The only aromatic residue in this site was a phenylalanine, sitting near one end of a largely helical surface with a hydrophobic middle and a charged far end. The target was a MerR family transcriptional regulator from Snodgrassella, possibly just one domain of it.

Target: MNNIQQDIELSFDDLVRACDNQSSWVLSLIAESVIPATQKPELERYTGYHMAIARRAWRIHRDFDASASATALILQLLDEVEDLRRRG

Starting 94-residue minibinder: NELAKEVKEKVKSVEKEVKEKLEKVEKKEEKEDKENEEDIKRFKRLEKRIENFAKEASEKIDKGEASEKDLENYEAILSIGLEVLKALFERIFS

Co-folded model of the target and the binder:
């Protein structure tokens, strides 16, 4: 049942709208590999998973005045800390 | 101010340490079996993100654009980032 988020086809413009219409922000998340995309991000199809990441990244940006690089680091640290706790 | 100087010293210290560890990881990668490939990729990604953040923090401090709250956040993020990087390093070299 978790496939609903992964089955949703979203456009680049959908991600941009979720980030207060800041297309440069979404492009910077892609440049930081926070959102995986390739050579043509405006033409890629995205899932609800990517939308969730974009919304979380936007909240960090807004709440902490965080740059894209700071946001990418924070998100990775959260993931790495959780992984280290599971693996011991 | 004194907090800004302390945080700037922390930035420099973290930059030096992450670069030194990256060099060792890159040499390990050249001789590496498959077992550590994933940990090495995560290490290199984390190292690059720490470098980018440290550079940004240093620039903001140099321009006088970092508030006291920003400085506290820089120190905390760099400290946590370095600790996590060290943990990945230990896993690669254990």

All structures and effects here were computed, not measured. Each variant was made from the reference, meaning the best design so far, and compared with it. Substitutions are always in the binder.

The binder docked through helices 2 and 3. Its I50, F53, I77, I80, V84 and A87 lay along a hydrophobic strip formed by target A70, L73, I74, L77 and L84. Binder R45, L46 and R49 surrounded target Q76, while binder R42 and R91 faced the charged end: target E80, D83 and R87.

## Variant 1

Per the model, R42→K/I77→M/R91→H probably lowered affinity sharply. K42 kept the salt bridge to target D83 but lost the one to E80 and a backbone hydrogen bond with Q76. Lysine may have been unable to span the partners that arginine's broad guanidinium reached. H91 gave up its own bridge to D83. M77 still touched target L73 and I74, but binder I50, I80 and A87 lost their packing.

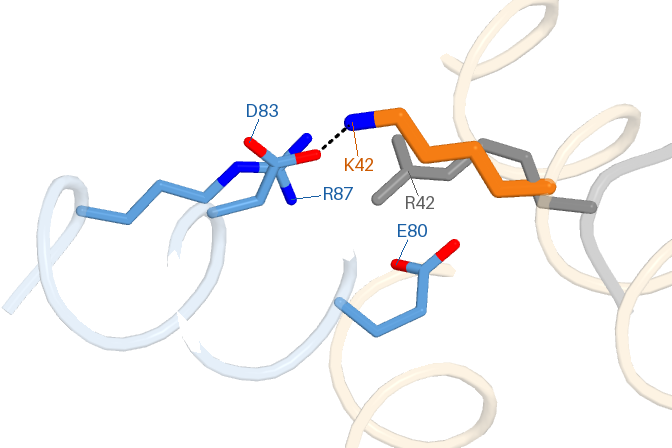
R42→K near target E80, D83 and R87, with the old side chain gray, the new one orange and target residues blue. Throughout, dashed lines are the polar contacts of just the one model drawn; the description keeps to bonds found in a majority of the models.

## Variant 2

R45→L/E56→G/R91→M produced predicted binding about equivalent to the reference, which stayed in place. L45 lay against target Q76 as the arginine had, and G56 dropped the hydrogen bond to target S67. M91 traded the bridge to target D83 for packing on L84 and removed a positive charge beside R87. Either those polar contacts were worth little, or gains offset their loss.

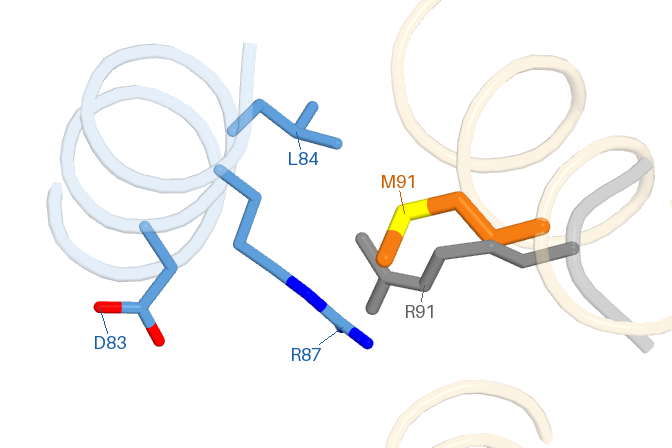
R91→M with target D83, L84 and R87.

## Variant 3

A quick pass on R49→I/R91→E: it seemed to hurt predicted binding badly. The complex could not be placed reliably, leaving only the old contacts to reason from. R49 had hydrogen-bonded to target Q76 and the backbone of E32 while lying across A72 and L73. Isoleucine is short and cannot make those bonds, and E91 would have put an acid near target D83.

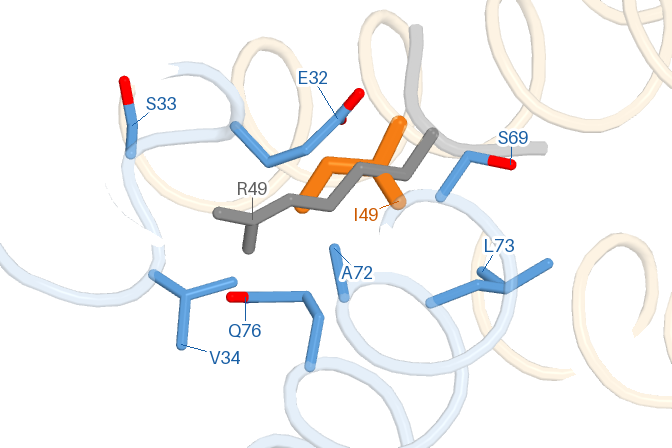
R49→I with target E32, A72, L73 and Q76.

## Variant 4

Next to the reference, the I50→V/E56→R/I80→L variant was predicted to bind far worse. The smaller V50 still met target L73, and L80 reached target V81 as well as L77. R56 lost the hydrogen bond to target S67 and only grazed S69. Since that bond had also gone in variant 2 without net harm, the contacts did not explain so large a drop.

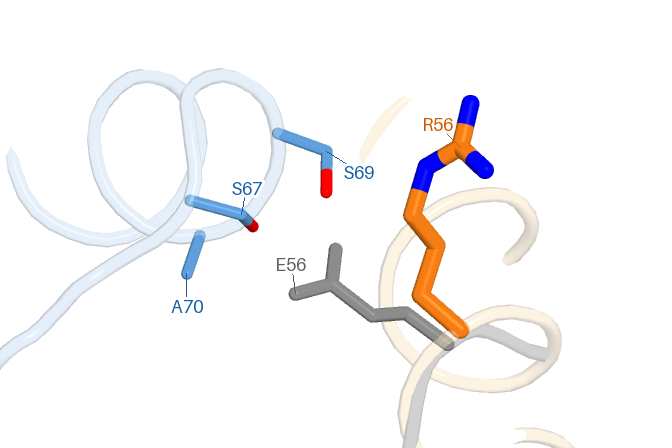
E56→R with target S67, S69 and A70.

## Variant 5

On this prediction, L46→F/I50→K/I77→R would make binding much weaker. No dependable docking emerged. Both isoleucines had covered target L73, with I77 also touching I74, so positive charges on that greasy surface were a plausible cause. The bulkier F46, replacing a leucine against target Q76, may have contributed.

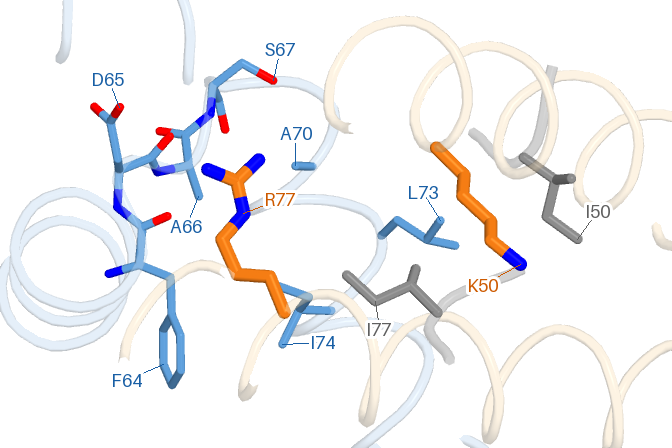
I77→R and I50→K laid onto the earlier design's pose, near target A70, L73 and I74.

## Variant 6

R45→F/R91→Q probably lowered affinity, according to the model. F45 only brushed target S33 and Q76, so the rigid ring seemed a poorer fit there than an aliphatic chain. Q91 exchanged the salt bridge to target D83 for a hydrogen bond to R87, and binder I80 came off target L77.

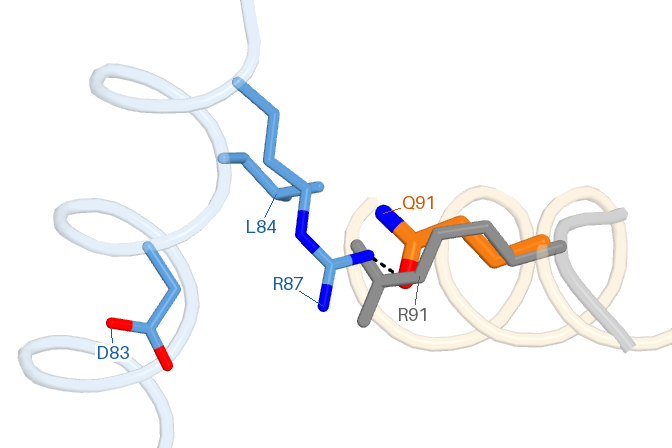
R91→Q with target D83, L84 and R87.

## Variant 7

Compared with the reference, N52→Y/I80→L/A87→F gave far looser modelled binding. The contacts offered little explanation: Y52 stayed peripheral near target S69, L80 still met target L77, and F87 still met target L84. A ring in place of alanine could have crowded the interface. I80→L was also shared with variant 4, though never tested alone.

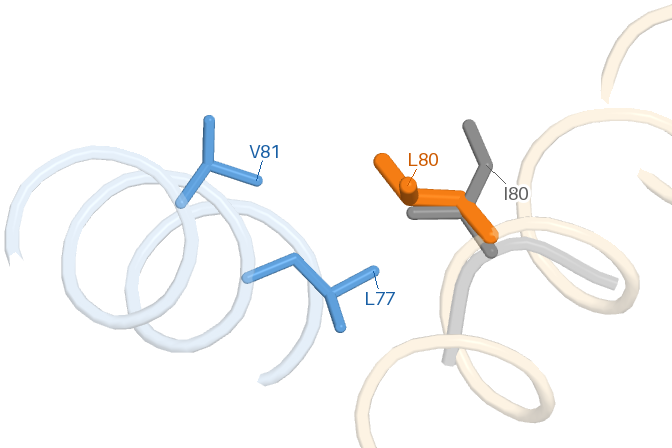
I80→L with target L77 and V81.

## Variant 8

At a glance, R49→D/E56→G/R91→Y seemed very damaging to predicted binding, and the binder's placement became uncertain. Aspartate lacks the length to cover target A72 and L73, and would bring negative charge toward target E32. E56→G had been tolerated in variant 2, which pointed toward position 49 without clearing Y91.

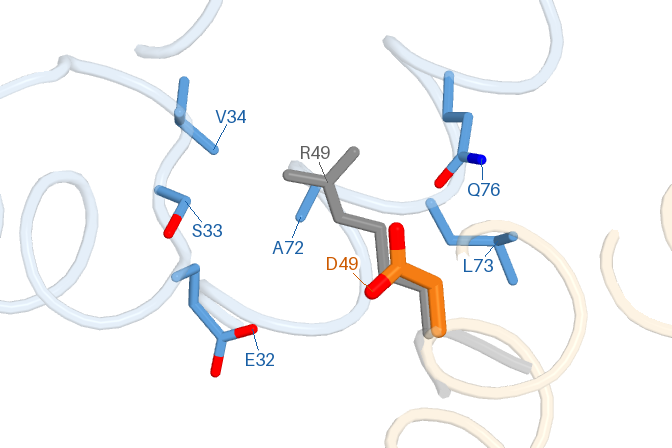
R49→D with target E32, A72, L73 and Q76.

## Variant 9

The R42→H/E56→S variant bound worse than the reference in the prediction. H42 hydrogen-bonded to target E80, but this short, mostly neutral side chain kept neither of arginine's salt bridges. S56 only skimmed target S67 and S69. Elsewhere, binder R49 lost its hydrogen bond to target Q76, R91 its bridge to target D83, and I80 its packing on target L77, suggesting that the disturbance spread.

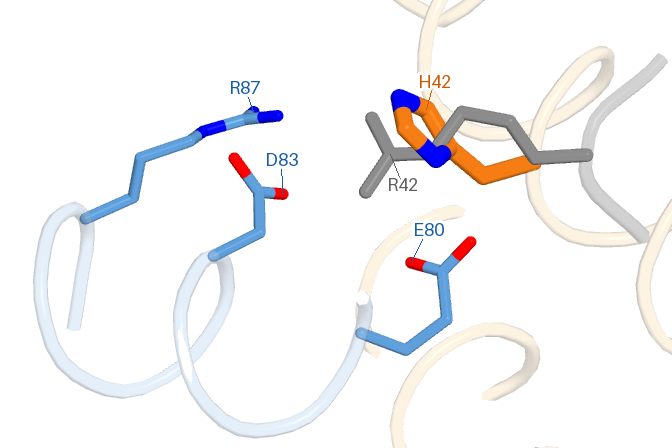
R42→H with target E80, D83 and R87.

## Variant 10

By this calculation, R49→Y/E56→M/R91→K would make binding much weaker. Again there was no trustworthy complex to inspect. K91 kept the positive charge, while M56 could not reproduce the hydrogen bond to target S67. Tyrosine at 49 offered bulk and a hydroxyl, but perhaps could not match arginine's flexible reach to target E32 and Q76.

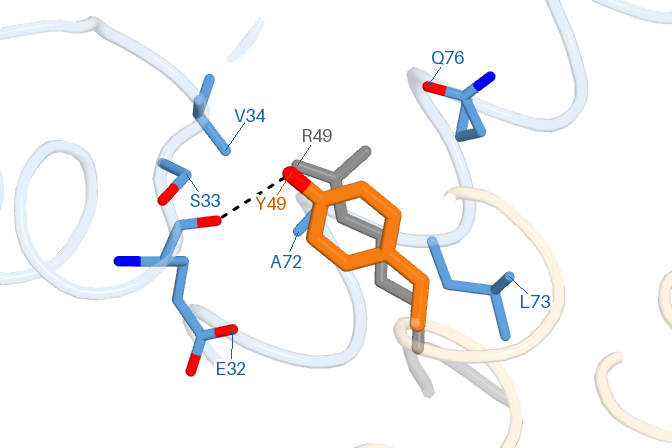
R49→Y with target E32, A72, L73 and Q76.

## Variant 11

Per the model, R45→L/K48→R/I50→L probably boosted affinity, and this became the reference. L45 and L50 kept their predecessors' partners, target Q76 and L73, and R48 made no lasting contact. Binder L88 picked up target E80 as binder I80 eased off target L77. The helices may have settled more favorably, but the contacts did not single out any substitution.

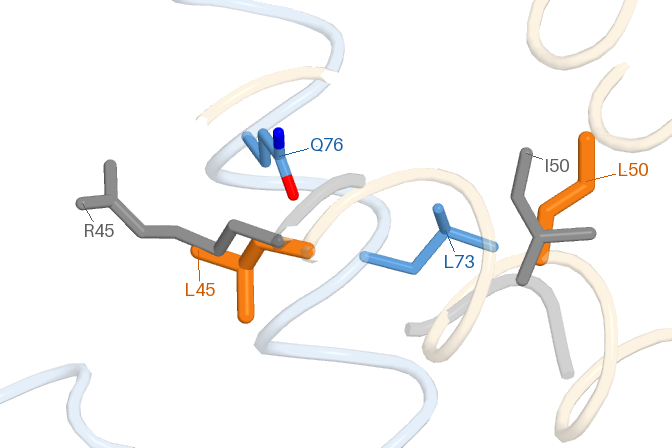
R45→L and I50→L with target L73 and Q76.

## Variant 12

N73→F/R91→V produced tighter predicted binding and was carried forward as the new reference. Binder N73 had hardly reached target F64, whereas the phenylalanine packed on both F64 and I74, extending the hydrophobic interface. V91 only grazed target L84 and R87, giving up the bridge to D83 but removing the like charge beside R87. Binder D39 now formed a salt bridge with that target arginine, while binder R42 gained packing on target E80 and L88 lost it. Either substitution, or both, could have supplied the gain.

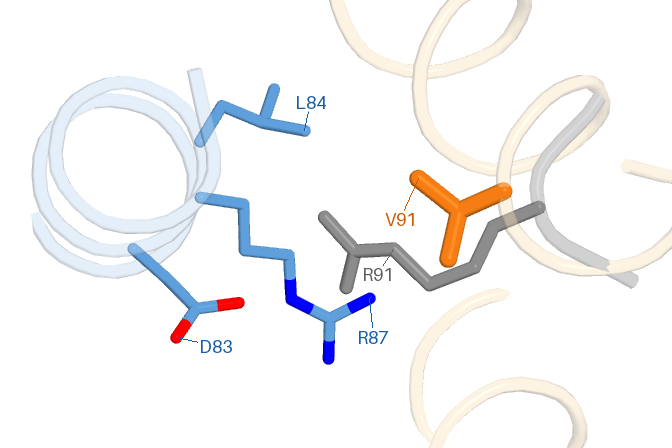
R91→V with target D83, L84 and R87.

## Variant 13

A quick pass on E38→G/I77→L: it seemed neutral for predicted binding and was not kept. Position 38 had no stable contact before or after. L77 in the binder held target L73 and I74 and added A70, which binder F73 also reached. Binder E56 regained its hydrogen bond to target S67, but binder D39 came close to the like-charged target D83, perhaps cancelling any benefit.

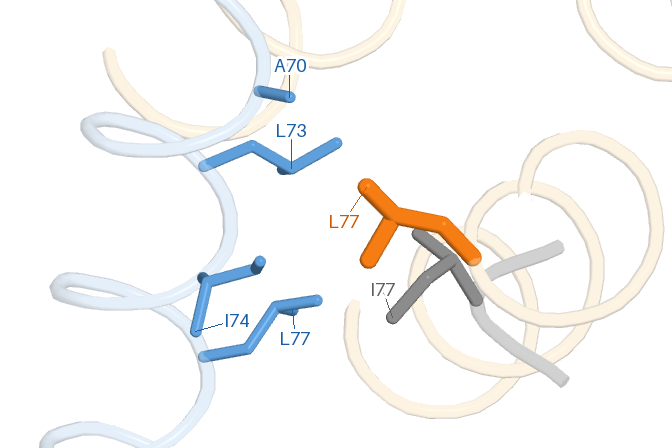
I77→L with target A70, L73, I74 and L77.

## Variant 14

Next to the reference, the L50→I/I80→K variant was expected to bind about equally well, so nothing changed hands. I50 touched target L73 more lightly than leucine had, and binder E56 again bonded to target S67. Position 80 was by now only marginally in contact with target L77, which may be why it accepted a charge. The result also argued against crediting leucine 50 alone for variant 11.

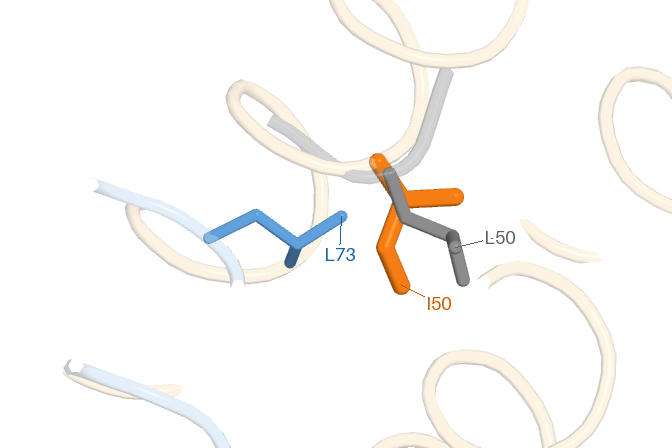
L50→I with target L73.

## Variant 15

On this prediction, L46→M/F53→Y/V84→L would make binding weaker. M46 added packing on target E80 and a backbone hydrogen bond with Q76, and Y53 stayed on target A70 and L73. Binder L84 kept target L77 but shifted from E80 to V81, while binder A87 lost target L84. The larger side chains may have eased the helices apart, or the tyrosine hydroxyl may have suited its nonpolar surroundings poorly.

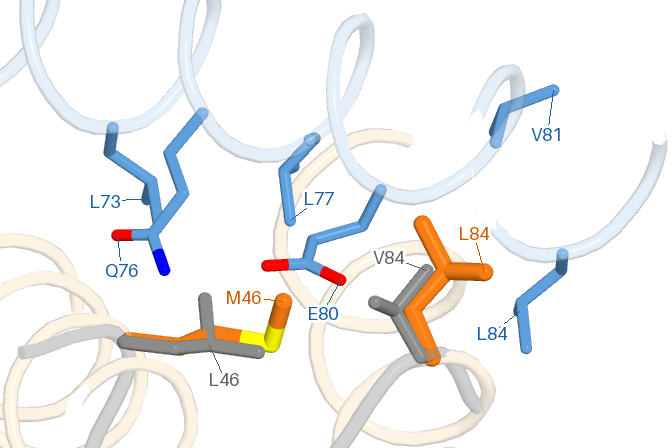
L46→M and V84→L with target Q76, L77, E80, V81 and L84.

## Variant 16

L45→R/F73→R probably lowered affinity, the model indicated. R45 packed on target Q76 just as leucine had. R73 still lay against target F64 and hydrogen-bonded to its backbone, but no longer reached I74. That suggested a new hydrogen bond was a poor trade for the ring's hydrophobic coverage, although the reversion at 45 may have shared the cost.

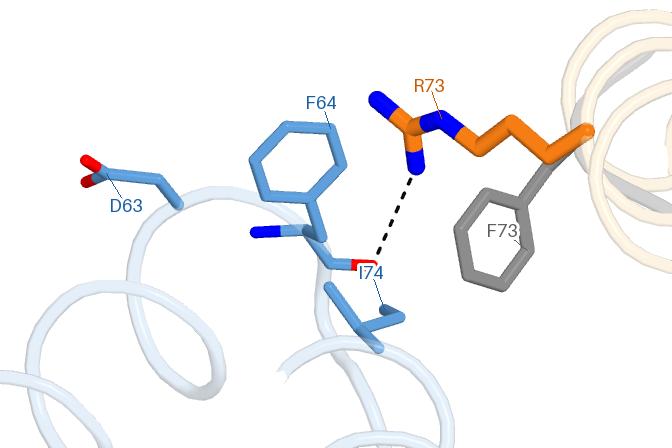
F73→R with target D63, F64 and I74.

## Variant 17

Set against the reference, D39→Y/L45→M/R49→Y produced looser predicted binding. This time tyrosine 49 could be placed: it kept the hydrogen bond to the backbone of target E32 and packed on A72, L73 and Q76, but no longer hydrogen-bonded to Q76. Y39 reduced the salt bridge with target R87 to a hydrogen bond, and M45 only brushed target Q76. Small gains at binder E56 and L88 apparently did not compensate.

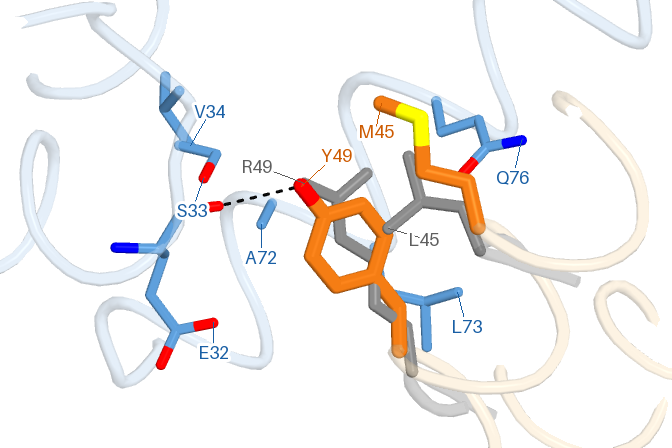
R49→Y and L45→M with target E32, A72, L73 and Q76.

## Variant 18

At a glance, L46→R/F53→Y/A87→D seemed to hurt predicted binding severely, with no reliable docking left. L46 had rested on target Q76 and L77, and A87 on target L84, so both swaps brought charge against leucines, where shedding water would be costly. Y53 had stayed docked in variant 15, making the charges the likelier cause.

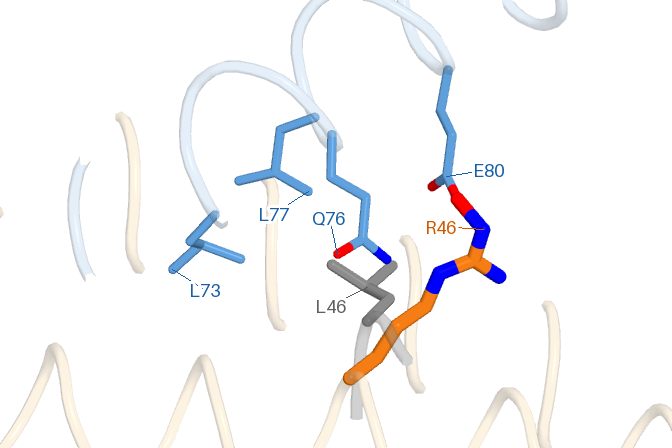
L46→R with target L73, Q76, L77 and E80.

## The overall best design

Variant 12 was the best design, carrying R45→L/K48→R/I50→L/N73→F/R91→V. It had a confidently modelled interface and was predicted to bind better than the start.

Final sequence: NELAKEVKEKVKSVEKEVKEKLEKVEKKEEKEDKENEEDIKRFKLLERRLENFAKEASEKIDKGEASEKDLEFYEAILSIGLEVLKALFEVIFS

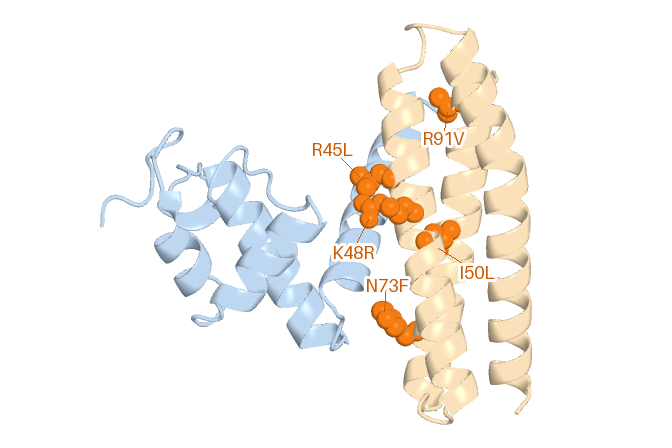
The whole final complex, with the target pale blue, the binder pale orange and side chains that differ from the start as orange spheres.

The predictions favored nonpolar cover along the target's hydrophobic strip: binder F73 on F64 and I74, F53 on A70 and L73, leucine or isoleucine at 50 and 77 on L73, L46 and V84 on L77, and a small A87 on L84. Around this they favored binder R49 linking target E32 and Q76, L45 beside Q76, R42 bridging target E80 and D83, and D39 opposite target R87. Binder position 91 did not need its charge, and the hydrogen bond from position 56 looked dispensable.

Since substitutions always came in groups, the warnings are inferences. The predictions disfavored replacing R42 or R49, putting charge at binder positions 46, 50, 73, 77 or 87, and adding bulk at 84 or 87.